# Design review: a minibinder against ElbB

The target is the bacterial isoprenoid biosynthesis glyoxalase ElbB.

Target sequence: MPRIALVLSGCGFMDGSEIHESVSCLIHLSRHGAEVSCFAPDKPQAAVVNHATGKPAGSESRNVLVESARIARGKIRPLRELRAAGFDAVVFPGGFGAAKNLSNFATAGAACEVDADTARAIKEFHAAGKPVGLCCIAPVLAARVLGTKAGGPGVSVTVGNDEGVAKAIVGMGSTHADRAVNQSHIDVRNRVVTAPAYMYGDAPVHDVFDGIGEMIDGVIERVTAAASTRGQSRSSRFVSSADDPYFTYHPPGGSD

Starting binder sequence: MNLSRDELEHLVDIFLFFWKPQAGGNPDYFDLLVEESRRYFEDNGITEEDFEEFLRILRRRAAE

Modelled complex:
Amino acid sequence: MPRIALVLSGCGFMDGSEIHESVSCLIHLSRHGAEVSCFAPDKPQAAVVNHATGKPAGSESRNVLVESARIARGKIRPLRELRAAGFDAVVFPGGFGAAKNLSNFATAGAACEVDADTARAIKEFHAAGKPVGLCCIAPVLAARVLGTKAGGPGVSVTVGNDEGVAKAIVGMGSTHADRAVNQSHIDVRNRVVTAPAYMYGDAPVHDVFDGIGEMIDGVIERVTAAASTRGQSRSSRFVSSADDPYFTYHPPGGSD
Amino acid sequence: MNLSRDELEHLVDIFLFFWKPQAGGNPDYFDLLVEESRRYFEDNGITEEDFEEFLRILRRRAAE
């Protein structure tokens, strides 16, 4: 059973996590039989936006974790508690919260800084050889944290075909590949899987859902492959008999 | 500190990315983003002259 961390950045695309993308991640992970644990920073939201009007609610304050709990159906933990050792992969849906609450990308562009717990999580999963999935604007987080400007190896990501954001990614010492809304992009060496999602803001929701599905499939395939390699190369028993990997584990030639 | 013209143009590109998809460039959301950018410039010691140049470029490009 894959154990997947899902990192949320609030609730609503203008000031938090994109709800369609977050739910698409949850649905695809559920179809894979994954055990999902939600995390978000326990900190003030950078902005509060009335999504019905598009107007800022400057006198209101909200907490990123508290708002993220709306998506998680109340089952959520502070991001500071996330450690790579407890999970097989981590996934970051988009929304402007990735660029405002998990980083300051929305104002700093290529010179952005990433939230300390977010940066730590990305580094820990990457160093452990565990996949990182990111969609929409969220790939800029990995591009920054693992970019050559931060002393990282540089990672290949997609944000669809947006030239300005792609230029920022290159400026962080990472690379960009153009992808369609229903596609994902895989950096095989770094085990980073990305999808454009609502970088195509007018796309039908089912195309966004399908593209996120490709990203989640790529993440789960890497989790399952790592479990098979451990079972083959270690003297220890299977990872856990209670975690039978039957849901995505079919021999070649079987139907998935 | 001072930003090059290329750096100012880059920040305008990023600003417009976050503004334009929102309800076809919502004016109230534009003002929110300007306030956030002003705070970023102030917090990083970027000059008021550079912020005014950023706004000048931004307003011209947003009107296009």

All structures and outcomes here are computed predictions that have not been tested by experiment.

## 1. p.Asn26Gln

The sequence containing p.Asn26Gln is predicted to bind the target far more loosely than the starting design. Binder Asn26, in the loop between helices 1 and 2, hydrogen bonds to the backbone of target Thr53. With glutamine, the binder cannot be placed reliably. The amide is retained but sits one methylene farther out, which suggests that this bond depends on precise reach.

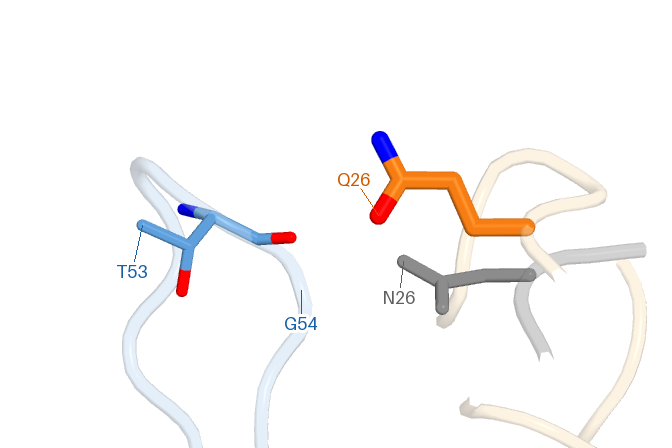
Close-up of p.Asn26Gln laid onto the earlier pose, with the old side chain gray, the new one orange, and target Thr53 and Gly54 blue. The close-ups each come from a single predicted structure, whose polar contacts are dashed; the text follows the consensus of the predictions, so the two can differ.

## 2. p.Ser37Leu

The predicted interaction between the target and the p.Ser37Leu variant suffers relative to the starting design. Ser37, on binder helix 2, only grazes target Thr107. Leucine finds no lasting partner, and binder Tyr29 loses its contact with target Phe96. The added bulk may shift the helix without burying any useful surface.

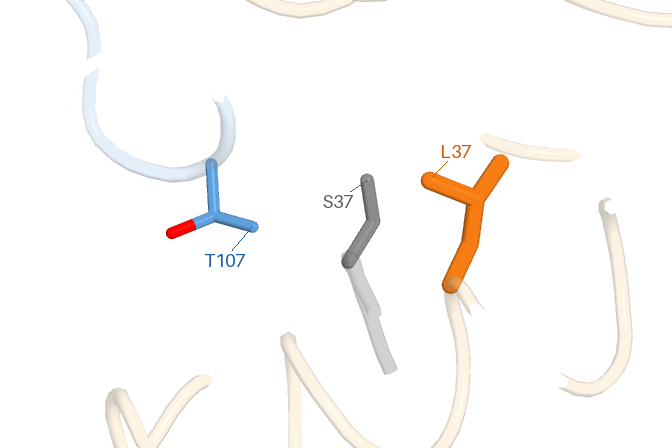
Close-up of p.Ser37Leu with target Thr107.

## 3. p.Gln22Gly

Variant p.Gln22Gly is modelled as a severely compromised binder compared with the start. Gln22, on binder helix 1, rests against target Phe96, whereas the glycine variant has no dependable binding mode. Glycine removes the side chain and makes the backbone more flexible, and either effect could account for the loss.

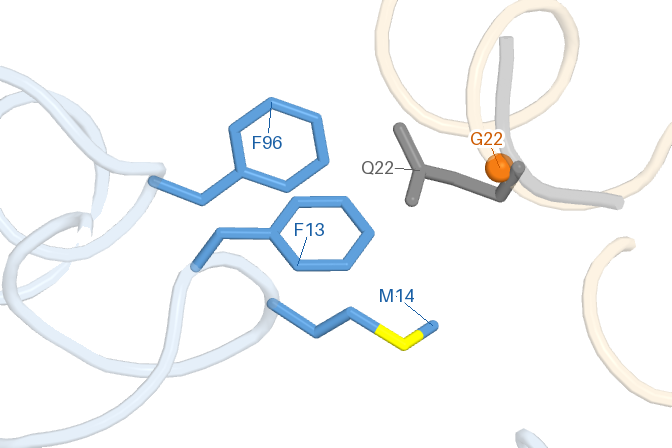
Close-up of p.Gln22Gly laid onto the earlier pose, with target Phe13, Met14 and Phe96.

## 4. p.Tyr29Phe

The sequence containing p.Tyr29Phe is expected to bind much more loosely than the start. Tyr29, on binder helix 2, lies against target Met14, Val49 and Phe96 and hydrogen bonds to target Lys100. With phenylalanine, the binder's position becomes uncertain. Only the hydroxyl is removed, so the bond to Lys100 probably supplies something that ring packing alone cannot.

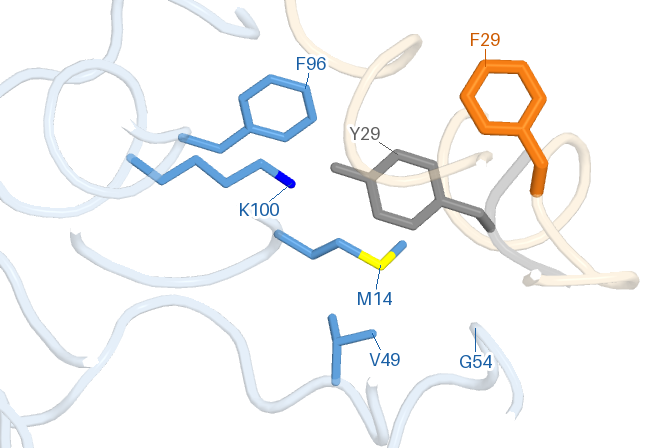
Close-up of p.Tyr29Phe laid onto the earlier pose, with target Met14, Val49, Phe96 and Lys100.

## 5. p.Glu36Pro

The computed interaction with the p.Glu36Pro variant suffers heavily against that of the start. Glu36, on binder helix 2, forms a salt bridge with target Lys100, and no trustworthy complex emerges once it is replaced. Proline both removes the charge and tends to break helices, so this mutation cannot separate the two explanations.

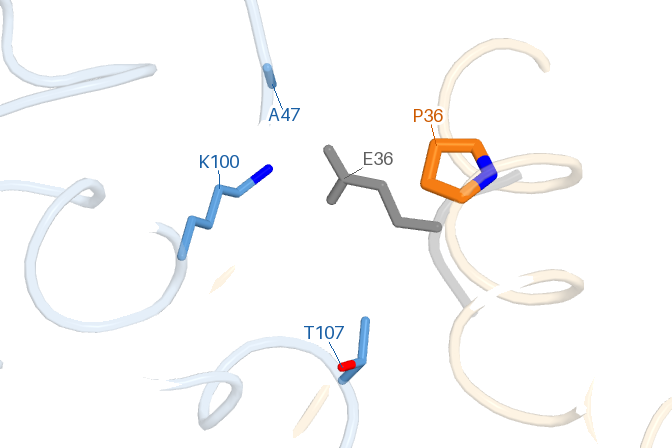
Close-up of p.Glu36Pro laid onto the earlier pose, with target Ala47, Lys100 and Thr107.

## 6. p.Glu36Val

Variant p.Glu36Val behaves in prediction as a far poorer binder than the start, again without a reliable placement. Valine keeps the backbone hydrogen bonding that proline interrupts, but it cannot pair with target Lys100 either. The missing salt bridge is the simplest shared explanation, although valine is also a weaker helix former than glutamate.

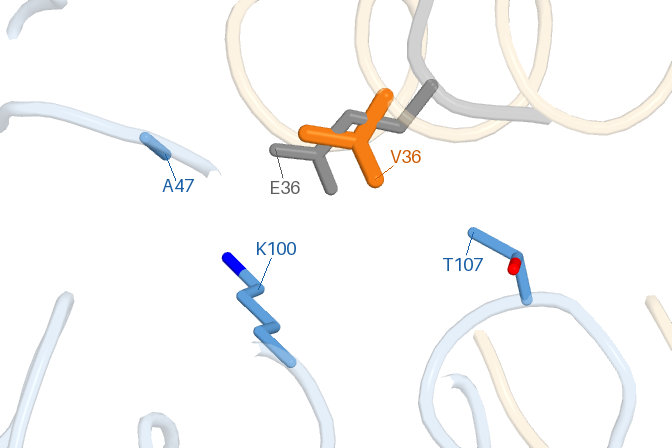
Close-up of p.Glu36Val with target Ala47, Lys100 and Thr107.

## 7. p.Ile14Arg

The sequence containing p.Ile14Arg is predicted to hold the target far more loosely than the start. Ile14, on binder helix 1, nestles among target Phe105, Ala106, Gly109 and Val165. The arginine variant cannot be positioned with any certainty, plausibly because this nonpolar patch offers neither room for a long side chain nor a partner for its charge.

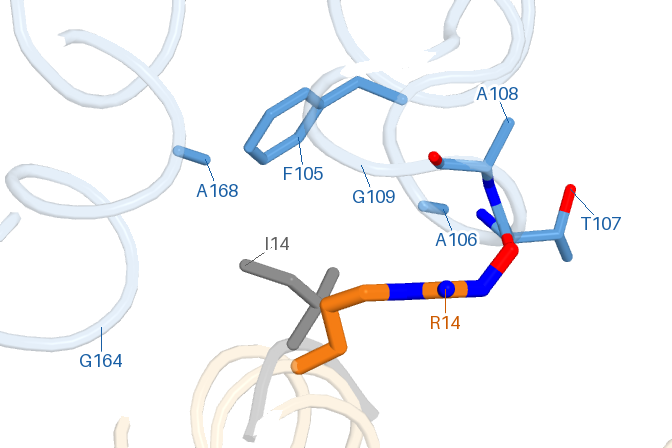
Close-up of p.Ile14Arg with target Phe105, Ala106, Gly109, Gly164 and Ala168.

## 8. p.Phe18Trp

The modelled interaction with the p.Phe18Trp variant suffers greatly compared with the start. Phe18, on binder helix 1, occupies a hydrophobic pocket formed by target Phe96, Ala99, Phe105, Ala106 and Ile137. Tryptophan leaves the binding mode unresolved. Since both residues are aromatic, the likely problem is that the larger indole does not fit.

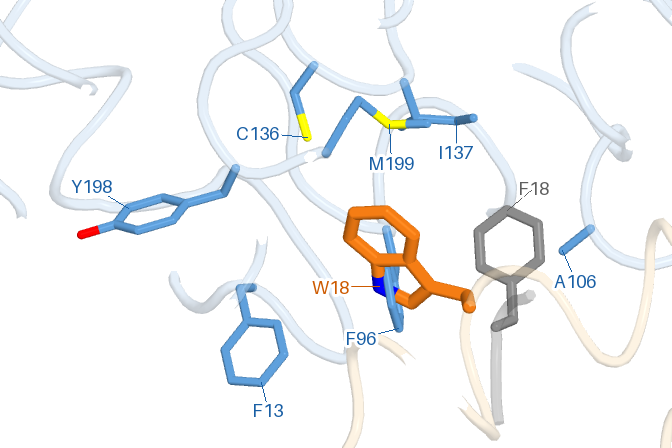
Close-up of p.Phe18Trp laid onto the earlier pose, with target Phe96, Ala106, Ile137, Tyr198 and Met199.

## 9. p.Leu11Gly

Variant p.Leu11Gly is computed to be a much weaker binder than the starting sequence, which remains the best design so far. Leu11, on binder helix 1, covers target Ala108, and with glycine no convincing arrangement forms. The size of the loss may reflect a destabilized helix as well as the missing hydrophobic contact.

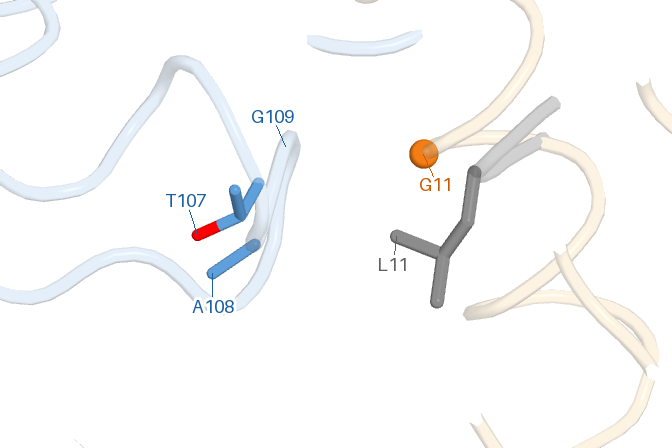
Close-up of p.Leu11Gly with target Thr107, Ala108 and Gly109.

## 10. p.Leu32Phe

The sequence containing p.Leu32Phe is predicted to bind more tightly than the start. Leu32, on binder helix 2, meets target Pro56, and phenylalanine keeps that contact while also reaching target Ala47. The broad ring appears to cover these small nonpolar residues well enough to outweigh the loss of contact between binder Tyr29 and target Phe96. The mutation is carried forward in the best design so far.

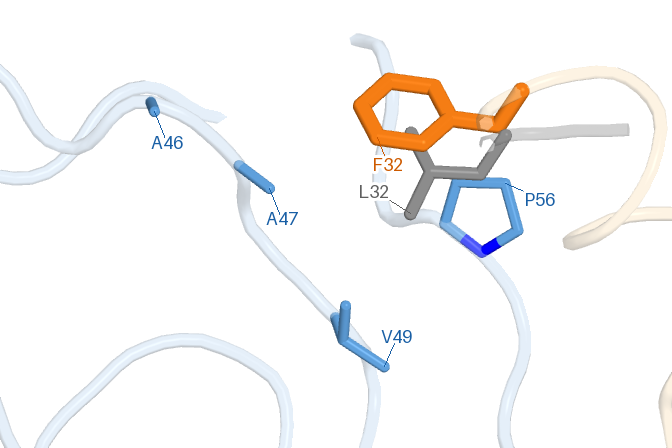
Close-up of p.Leu32Phe with target Ala46, Ala47, Val49 and Pro56.

## 11. p.Lys20Arg

The predicted interaction is essentially unaffected when p.Lys20Arg is added to the p.Leu32Phe design. Position 20 lies on binder helix 1, where neither residue engages the target consistently. Swapping one positive side chain for another seems to matter little in this setting, and lysine stays.

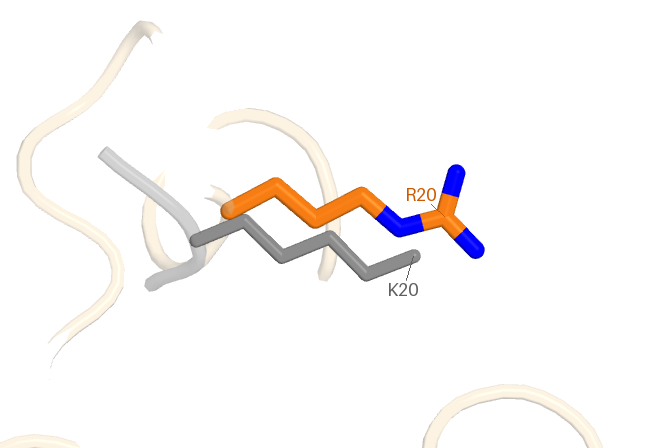
Close-up of p.Lys20Arg, with no target residue near enough to draw.

## 12. p.Leu33Gln

Variant p.Leu33Gln is modelled as an improved binder over the p.Leu32Phe design. This position on binder helix 2 is peripheral: leucine skims target Lys100, and glutamine only brushes target Ala106.

The clearer changes occur elsewhere. Binder Gln22 trades a contact with target Met14 for one with Phe96 and gains a hydrogen bond to the backbone of target Tyr198. Binder Tyr29 regains target Phe96, while binder Phe17 loses target Ile137. The benefit is therefore probably indirect, through a small adjustment in how the helices sit. The best design so far now carries p.Leu32Phe + p.Leu33Gln.

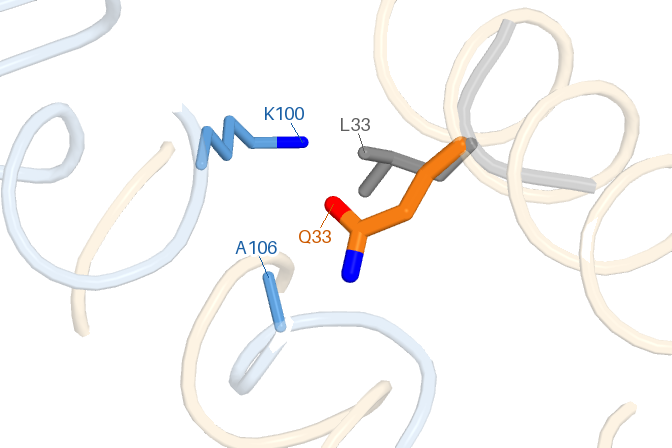
Close-up of p.Leu33Gln with target Lys100 and Ala106.

## 13. p.Thr47Asp

The sequence containing p.Thr47Asp is expected to bind more loosely than the best design so far. Neither residue at this binder loop position keeps contact with the target. Even so, binder Tyr29 loses target Met14 and Phe96, and binder Gln22 picks up Met14 but gives up its bond to target Tyr198. These shifts could explain the decline, though the contacts do not show how the loop causes them. Threonine stays.

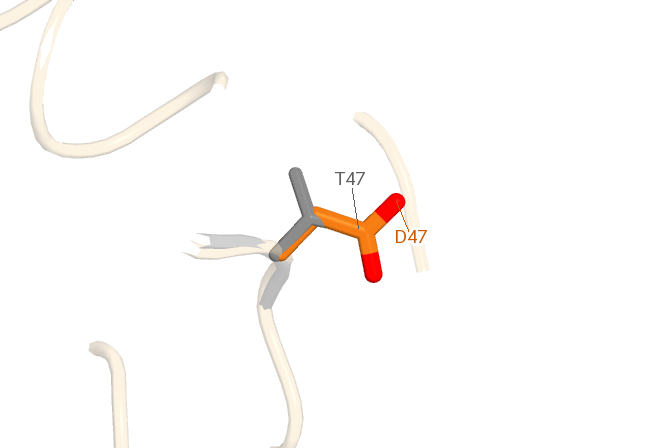
Close-up of p.Thr47Asp, with no target residue near enough to draw.

## 14. p.Lys20Arg

The computed interaction suffers when p.Lys20Arg is added to p.Leu32Phe + p.Leu33Gln. Position 20 still has no stable target partner. Binder Phe17 gains target Ile137 and binder Tyr29 gains target Pro56, but the bond from binder Gln22 to target Tyr198 disappears. The design tested with this mutation in variant 11 had no such bond to lose, which may explain the different outcomes. Lysine is retained.

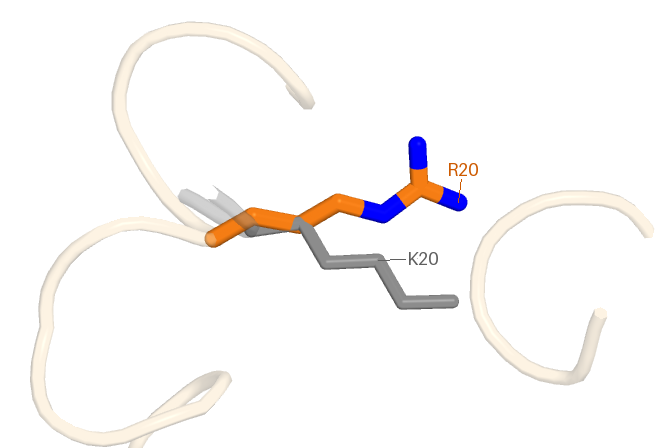
Close-up of p.Lys20Arg, again with no target residue within drawing range.

## 15. p.Asp28Lys

Variant p.Asp28Lys is predicted to be a compromised binder relative to the best design so far. In that design, Asp28 on binder helix 2 lies alongside target Lys55 and forms a salt bridge with it. Lysine still touches Lys55, but presumably turns attraction into repulsion. Binder Gln22 also loses its bond to target Tyr198, although binder Phe17 recovers target Ile137. Aspartate stays.

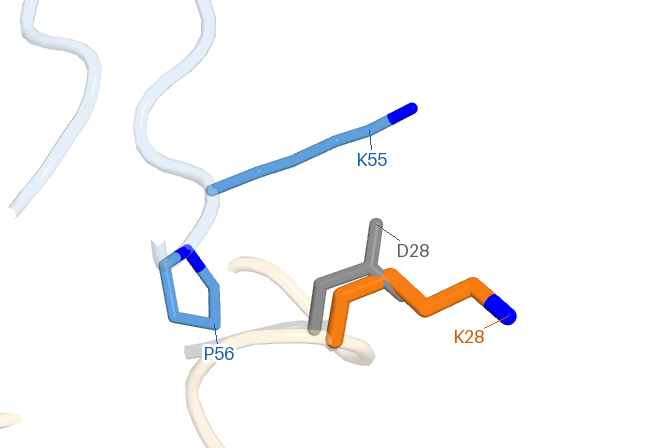
Close-up of p.Asp28Lys with target Lys55 and Pro56.

## 16. p.Phe17Ile

The sequence containing p.Phe17Ile is computed to bind far more loosely than the best design so far. Phe17, on binder helix 1, spans target Asp162, Val165 and Met199. Isoleucine keeps Asp162 and Val165 and adds target Gly164, but no longer reaches Met199. Nearby, binder Ile14 loses Val165. The shorter, branched side chain apparently lacks the ring's reach and disturbs neighboring packing, and it is not kept.

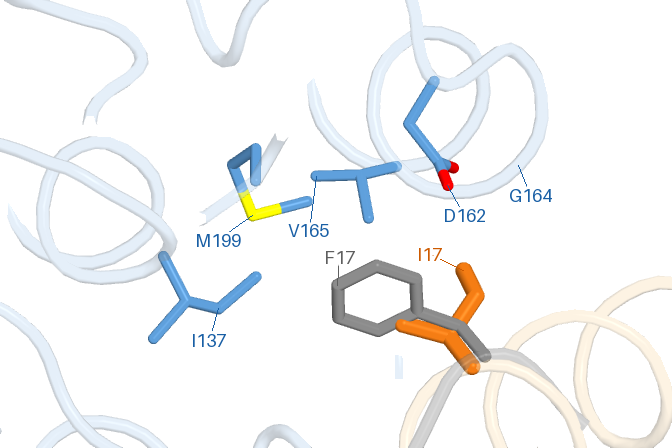
Close-up of p.Phe17Ile with target Ile137, Asp162, Gly164, Val165 and Met199.

## The final design and what the predictions favor

The best design overall carries p.Leu32Phe + p.Leu33Gln. It is predicted to bind far better than the start, with a confidently modelled interface.

Final binder sequence: MNLSRDELEHLVDIFLFFWKPQAGGNPDYFDFQVEESRRYFEDNGITEEDFEEFLRILRRRAAE

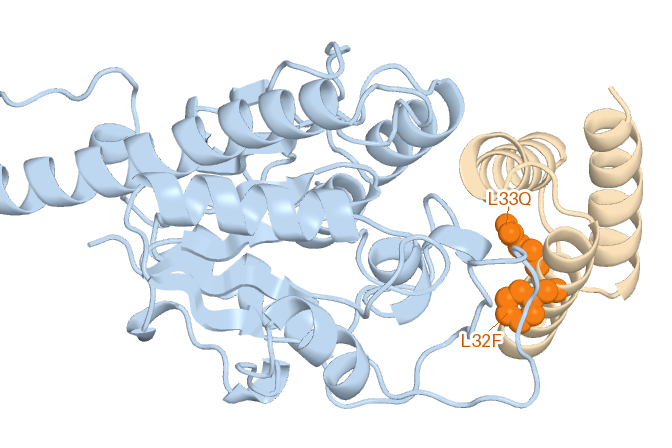
The whole final complex, with the target pale blue, the binder pale orange, and the side chains from p.Leu32Phe + p.Leu33Gln as orange spheres.

On binder helix 1, the predictions favor closely fitted hydrophobic side chains: Leu11 over target Ala108, Ile14 against target Phe105 and Val165, Phe17 reaching target Met199, and Phe18 in the pocket around target Phe96 and Ile137. On helix 2, phenylalanine is preferred to leucine at position 32, where it covers target Ala47 and Pro56.

Around this core they favor well-placed polar groups. Binder Tyr29 offers a hydroxyl and Glu36 a carboxylate to target Lys100, while binder Asp28 pairs with target Lys55. The amides of binder Asn26 and Gln22 bond to the target backbone at Thr53 and Tyr198, respectively. Glutamine at binder position 33 seems to support this arrangement indirectly.

The predictions argue against arginine at binder position 14, a larger ring at 18, loss of the ring at 17, a longer amide at 26 and leucine at 37. They also disfavor glycine or proline at the helical contact positions tested, and removal of the groups that meet the target's lysines. Even positions without steady target contacts, such as binder Lys20 and Thr47, call for care, since mutations there can weaken predicted binding.